# Substitutions in a nanobody against a Curtobacterium PPM-type phosphatase

The target was a PPM-type phosphatase domain-containing protein from Curtobacterium, possibly just one domain of it: MGLLQDLYDDEDAGLDQTARLRSVQAAFRPVPVDTTGWTSASASRAAAGVSGDLAEIVVAPDGRSATLTLGDVMGKGTPAGLLAANLLGALDALARENPAVAVEGAENAVRARFERASAFATLFHARVRLADGAVEFVDAGHGFAAIGHADGRTERIASVDLPIGLQPRGFARLPRHVDLGPGDVLVCASDGILELPDATFDTLTDLAARLVAVPTLTDGLAAFMASAPERVDDDLTLVALRREHGTAGRTTPDGPEGSTRR

The starting binder was a 122-residue nanobody (VHH): QVQLVESGGGSVQAGGSLRLSCAASGSISDFEFTGWYRQAPGKQRELVAAISRQGNTFYADFVKGRFTISRDNAKNTVYLQMNSLKPEDTAVYYCKAISRVSPGSSEIPEYWGQGTQVTVSS

Modelled complex:
Amino acid sequence: MGLLQDLYDDEDAGLDQTARLRSVQAAFRPVPVDTTGWTSASASRAAAGVSGDLAEIVVAPDGRSATLTLGDVMGKGTPAGLLAANLLGALDALARENPAVAVEGAENAVRARFERASAFATLFHARVRLADGAVEFVDAGHGFAAIGHADGRTERIASVDLPIGLQPRGFARLPRHVDLGPGDVLVCASDGILELPDATFDTLTDLAARLVAVPTLTDGLAAFMASAPERVDDDLTLVALRREHGTAGRTTPDGPEGSTRR
Amino acid sequence: QVQLVESGGGSVQAGGSLRLSCAASGSISDFEFTGWYRQAPGKQRELVAAISRQGNTFYADFVKGRFTISRDNAKNTVYLQMNSLKPEDTAVYYCKAISRVSPGSSEIPEYWGQGTQVTVSS
């Protein structure tokens, strides 16, 4: 009883409420999941206050696919974190759908609340087929995803859709497709990466290339975060997924395929 | 604290062109999004086009292919080139900018211009 009373105590208004909200947000951070042939990692460095970031890495219950999600809610006032949780919950309810259906459905489910709050969100939402590395994704105004290939090539995934809350009804969320071969990495970052010293759009593709070569993704992300300032003006969130080199028989070495650049 | 000033509106015949400008009193490279909205009489304000901090562009379906958003960071100005104008494009056009904020902020600073009238005659 005393613990519950303490949780609802607001005698130290403002600062205590922010700390409680940040504590709840920490429960929404992705828990790294590994599965046969794949590893994942996440890292974050918090700025002060309540974040509008949402992030998730989930392996489906049947073990056949994984979902990687990163987004950032922007809107009036502090409810960005509540809207981020609402959007993530809507995406979770649609986890069995392909990314375009999931994003369209989640957007429709949150539309009235986002409109009333004058809010919008950038969102990268990908589903990876674990058997062969096929990726289907939607990038709704996010533009901070990259692929590092085992052969040394990198790809930046540019956004072609409007953010959640800024797209009129009837505008389709068409899925896009890429493949992750053995040794390839998909990394996604929040836009806090642009607050880093000397950051450019190449900062993310350079990170993707490094993550291909590191022994573990967790250590690779930790090394990147150690090179960042201890204080940041915006939250920096990274999620990464790597297809590991063969547990199955080798057939073709990783090498240049046809054009992967656009 | 930041002012946005639209210019370039006016009256044109259907099929004509106009270029709208949105000049900012501060650096536009610090904005998360800058964009154009429009509002016709009796209608809700609606997004026309936007450009992100990274330079990615977004267009509403009804203007895609006819309008082009761009920016000039040196002049702190965002442009909307409007071609093949239709009477349905008649509206007040507003420039909006959304500033980056620390995650601890309780408000996202958004700035609106005063609007510029575009009138397209049939």

The target site combined strand residues such as D72, M74, F120 and R156, helix residues such as D191 and E195, and several loops. Numbering runs sequentially along each chain, not by an antibody scheme.

All structures and binding outcomes here were predicted, not measured. Each step was compared with the reference, meaning the best design so far. Initially that was the starting nanobody, which could not be placed confidently on the target.

## Step 1: F to D at position 58, I to G at position 108

Predicted binding for this variant was weaker than for the reference. The substitutions removed hydrophobic side chains from CDR2 and CDR3, but neither design had a reliable pose, so no contact could be blamed.

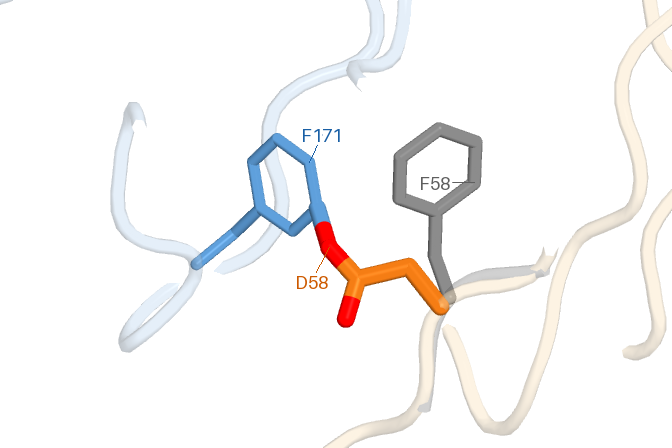
F to D at position 58 near target F171, with the old binder overlaid on the new pose (old side chain gray, new orange, target blue). Each close-up shows one of several predicted models, with close polar atoms joined by dashes; the text follows the consensus of the predictions, so the two can differ.

## Step 2: N to H at position 56

The calculations indicated that this substitution disfavored complex formation. It replaced a small CDR2 amide with a bulkier ring, but the placement stayed too uncertain to explain the loss.

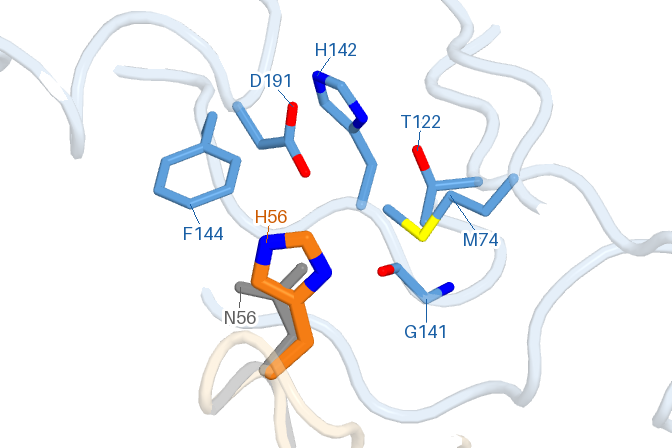
N to H at position 56, old binder overlaid on the new pose, with target residues including M74, H142 and F144.

## Step 3: Q to W at position 54

With tryptophan at this CDR2 position, predicted affinity roughly held. The large aromatic group brought no settled pose, and the reference stayed.

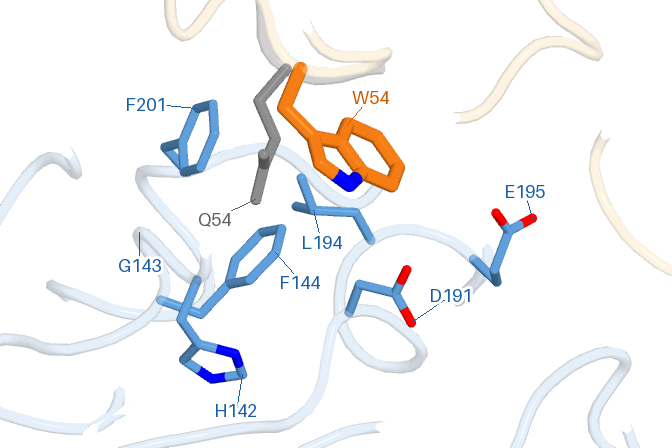
Q to W at position 54, with target residues including F144, L194 and F201.

## Step 4: R to I at position 53

In this binder, isoleucine at 53 reduced predicted binding. CDR2 lost a positive charge, though without a trustworthy pose its role was unclear.

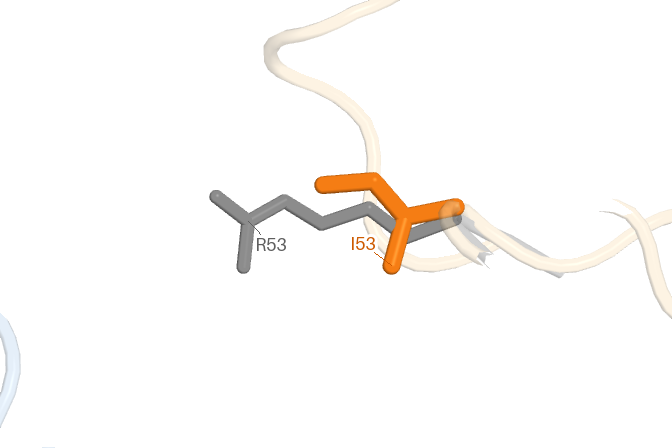
R to I at position 53, old binder overlaid on the new pose, with no target residue close enough to draw.

## Step 5: S to I at position 102

Modelled binding strength fell below the reference. A small polar CDR3 residue became branched and hydrophobic, and again there were no dependable contacts to interpret.

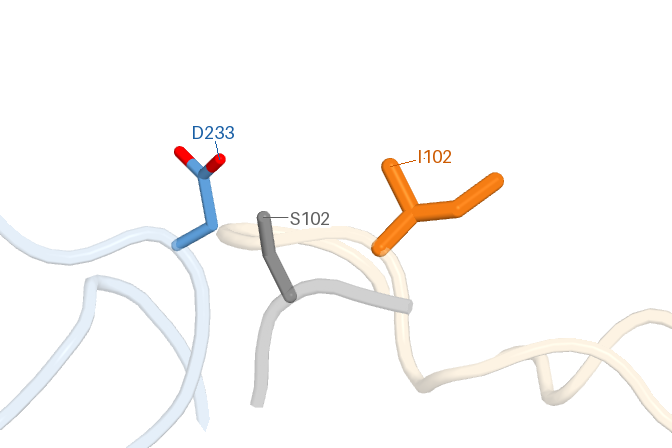
S to I at position 102, with target D233.

## Step 6: F to S at position 58, P to R at position 103

The calculations indicated that this pair disfavored binding. CDR2 lost an aromatic ring while CDR3 traded a rigid proline for a flexible cation. The pose remained unresolved, and the two effects could not be separated.

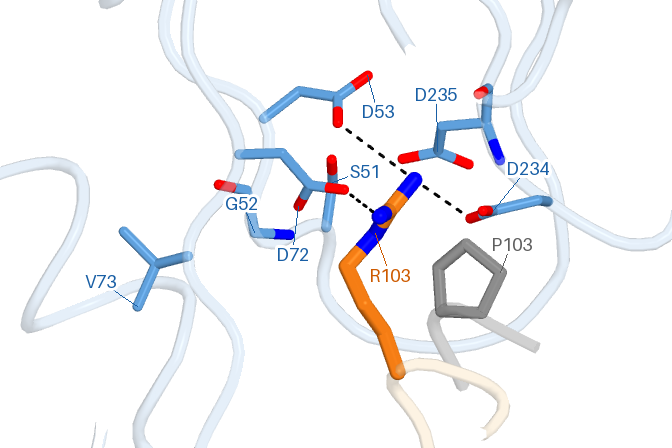
P to R at position 103, with target residues including D53, D72, D234 and D235.

## Step 7: F to W at position 58, E to D at position 107

When these two went in, predicted affinity fell. Both were conservative, a larger aromatic in CDR2 and a shorter acid in CDR3, and the uncertain pose offered no explanation.

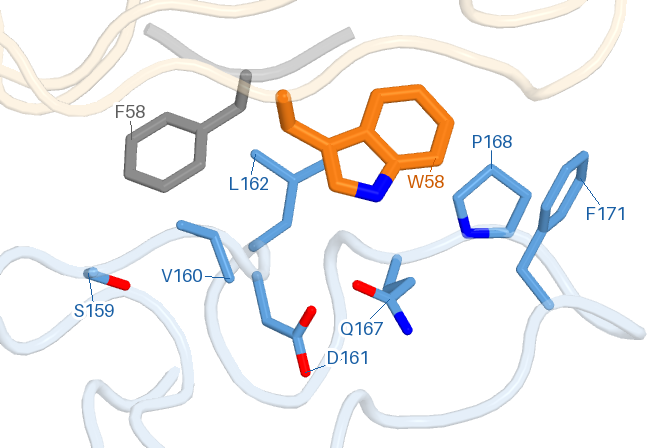
F to W at position 58, with target residues including D161, L162 and P168.

## Step 8: P to V at position 109

Valine at this CDR3 position greatly boosted predicted binding, and the variant became the reference. The nanobody now had a defined pose, yet V109 made no consistent contact with the target.

The effect was therefore probably indirect. Proline restricts the backbone and lacks an amide hydrogen, so replacing it may have let CDR3 adopt a shape that presented neighboring I108 to the target.

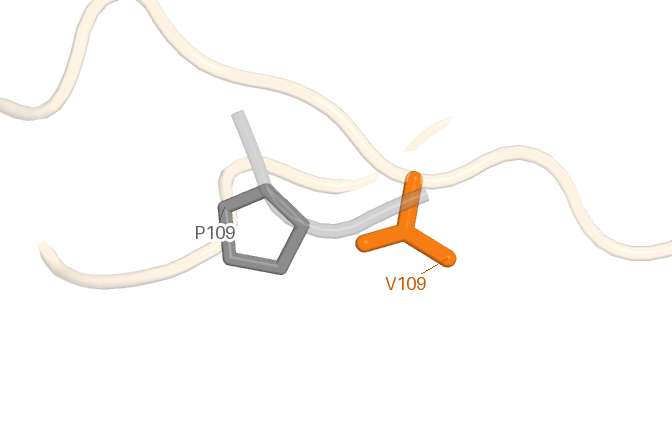
P to V at position 109, with no target residue close enough to draw.

## Step 9: G to R at position 104, I to H at position 108

Predicted binding was weaker than for the new reference. In CDR3, G104 had shared a backbone hydrogen bond with target D233. R104 replaced that with packing and a salt bridge to D233, but also came close to the like-charged target R231.

I108 had rested against target M74, G75, K76 and F120. H108 lost M74, kept the others along with the backbone hydrogen bond to G75, and added a bond to target S118's backbone. Binder E107 also gained one to target G77's backbone. Repulsion or lost hydrophobic contact may have outweighed these polar gains, but neither substitution was tested alone.

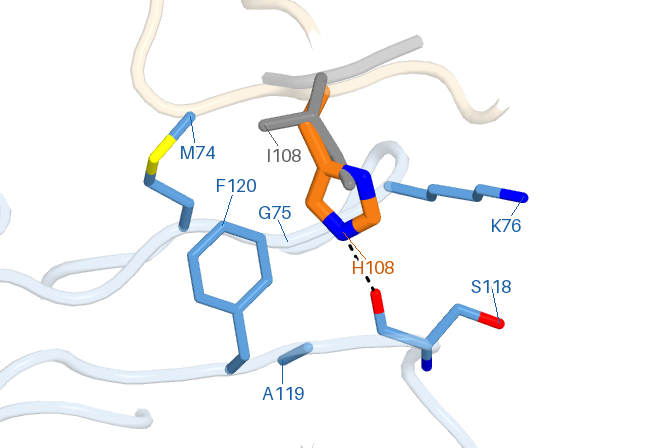
I to H at position 108, with target residues including M74, G75, K76 and F120.

## Step 10: F to N at position 58, I to V at position 98

The calculations indicated that this pair strongly disfavored complex formation. F58 had packed against target D161 and L162, whereas N58 touched L162 and hydrogen-bonded to the D161 backbone. In CDR3, I98 had reached target F120 and L166, but the shorter valine reached only F120. Binder framework residue L47 also lost target P168.

Both substitutions shrank the nonpolar surface, a plausible cause, although their individual shares were unknown.

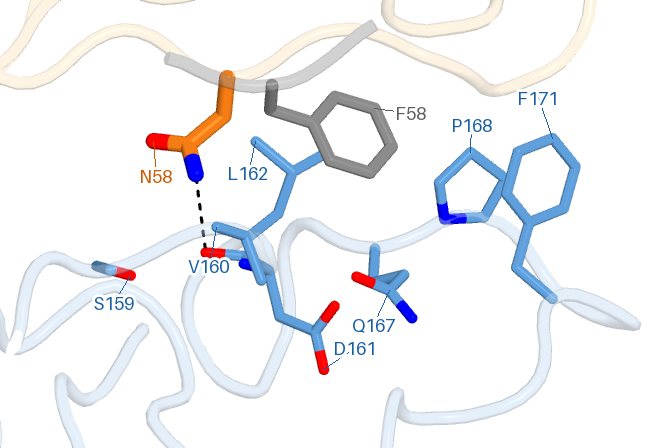
F to N at position 58, with target residues including D161, L162 and P168.

## Step 11: Q to M at position 54

With methionine here, predicted affinity stayed about level, so the reference was kept. Q54 had hydrogen-bonded to the backbone of target H142 and leaned on F144. M54 gave up the bond but packed against target F144, L194 and F201. Elsewhere, binder R53 lost target L194, and binder E107 lost target K76. The gains and losses apparently cancelled.

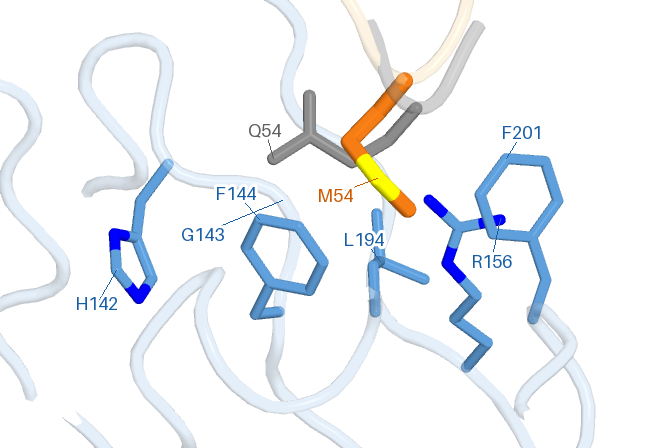
Q to M at position 54, with target residues including H142, F144, L194 and F201.

## Step 12: N to Y at position 56, F to M at position 58

Together these barely altered predicted binding and were not kept. N56 had touched target S159 and hydrogen-bonded to its backbone. Y56 lost the bond but spread across target G143, A158 and S159. M58 retained target D161 and L162 and added V160.

Binder L47 again lost target P168, suggesting that this loss alone did not explain step 10. Methionine may have been an adequate hydrophobic stand-in, or one substitution may have masked the other.

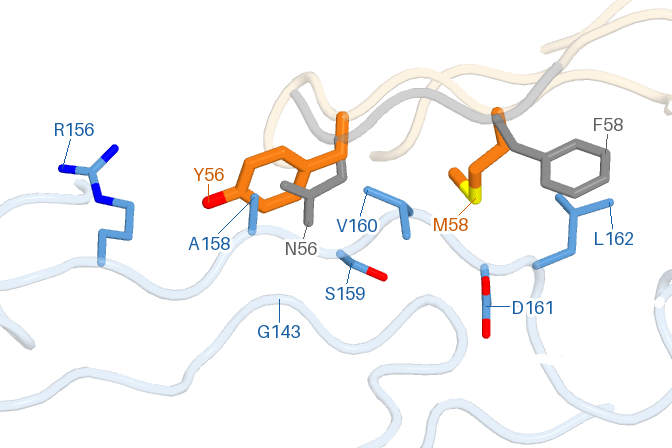
N to Y at position 56 and F to M at position 58, with target residues including A158, S159, V160 and L162.

## Step 13: N to D at position 56

Predicted binding rose above the reference, and this substitution was carried forward. D56 preserved asparagine's packing and backbone hydrogen bond with target S159, while adding contact with A158 and a salt bridge to R156. Binder A60 also picked up target F171.

Aspartate is nearly the same shape as asparagine, so it probably added a complementary charge without disturbing the fit. Neither histidine nor tyrosine had offered that negative charge.

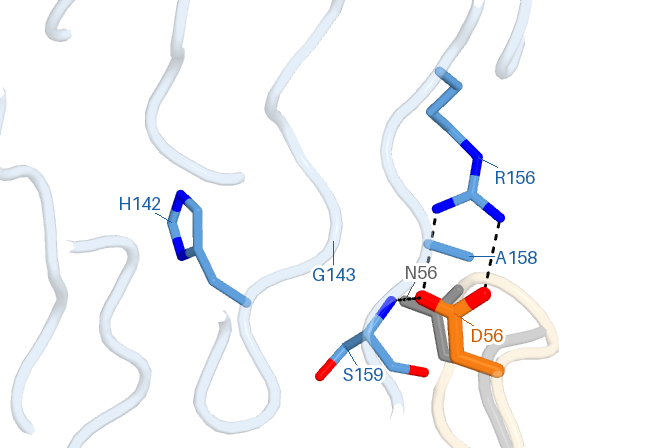
N to D at position 56, with target residues including R156, A158 and S159.

## Step 14: D to R at position 30, E to L at position 32

The calculations indicated that this CDR1 pair favored complex formation, and it became the reference. D30 had made no lasting contact, whereas R30 formed a salt bridge with target E195. E32 had packed on target M74 close to the like-charged D191, and L32 kept that packing without the charge.

Binder R100 gained a salt bridge to target D234, while binder F33 lost target F120 and binder E107 lost target K76 and G77. Removing two acids facing an acidic region plausibly helped, but neither substitution could be credited alone.

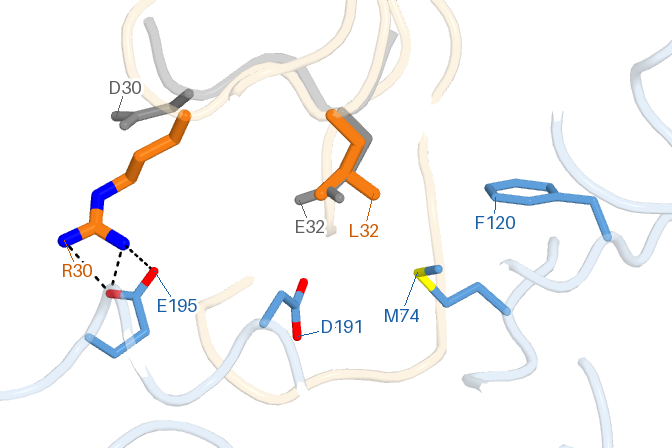
D to R at position 30 and E to L at position 32, with target M74, F120, D191 and E195.

## The resulting design

The best design came from step 14 and carried R30, L32, D56 and V109. It had a confidently modelled interface and far better predicted binding than the start.

Final sequence: QVQLVESGGGSVQAGGSLRLSCAASGSISRFLFTGWYRQAPGKQRELVAAISRQGDTFYADFVKGRFTISRDNAKNTVYLQMNSLKPEDTAVYYCKAISRVSPGSSEIVEYWGQGTQVTVSS

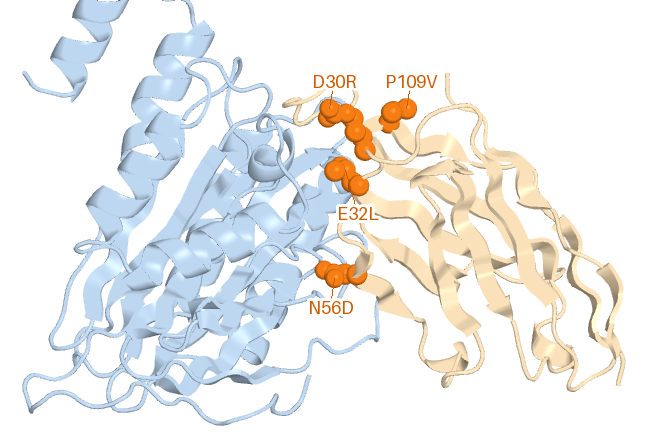
The final complex, with the target pale blue, the binder pale orange and side chains that differ from the start as orange spheres.

## What the predictions favor against this target

The predictions favored matched charges. Binder R30 and R53 paired with target E195, and binder R100 with target D72, D191 and D234. Binder acids suited the basic spots, with D56 at target R156 and E110 at target K76.

Hydrophobic side chains carried much of the rest: binder L32 and I108 on target M74, I98 and I108 on target F120, and F33 and F58 on target L162. Framework residues L47, A60 and D61 covered target P168 and F171. In CDR3, S106 and I108 made backbone bonds to target G75, and valine was strongly preferred over proline at 109. Position 54 tolerated either glutamine or methionine.

On evidence from paired substitutions, the predictions argued against an acid near target D191, a cation near target R231, and smaller or more polar residues at binder positions 58, 98 and 108.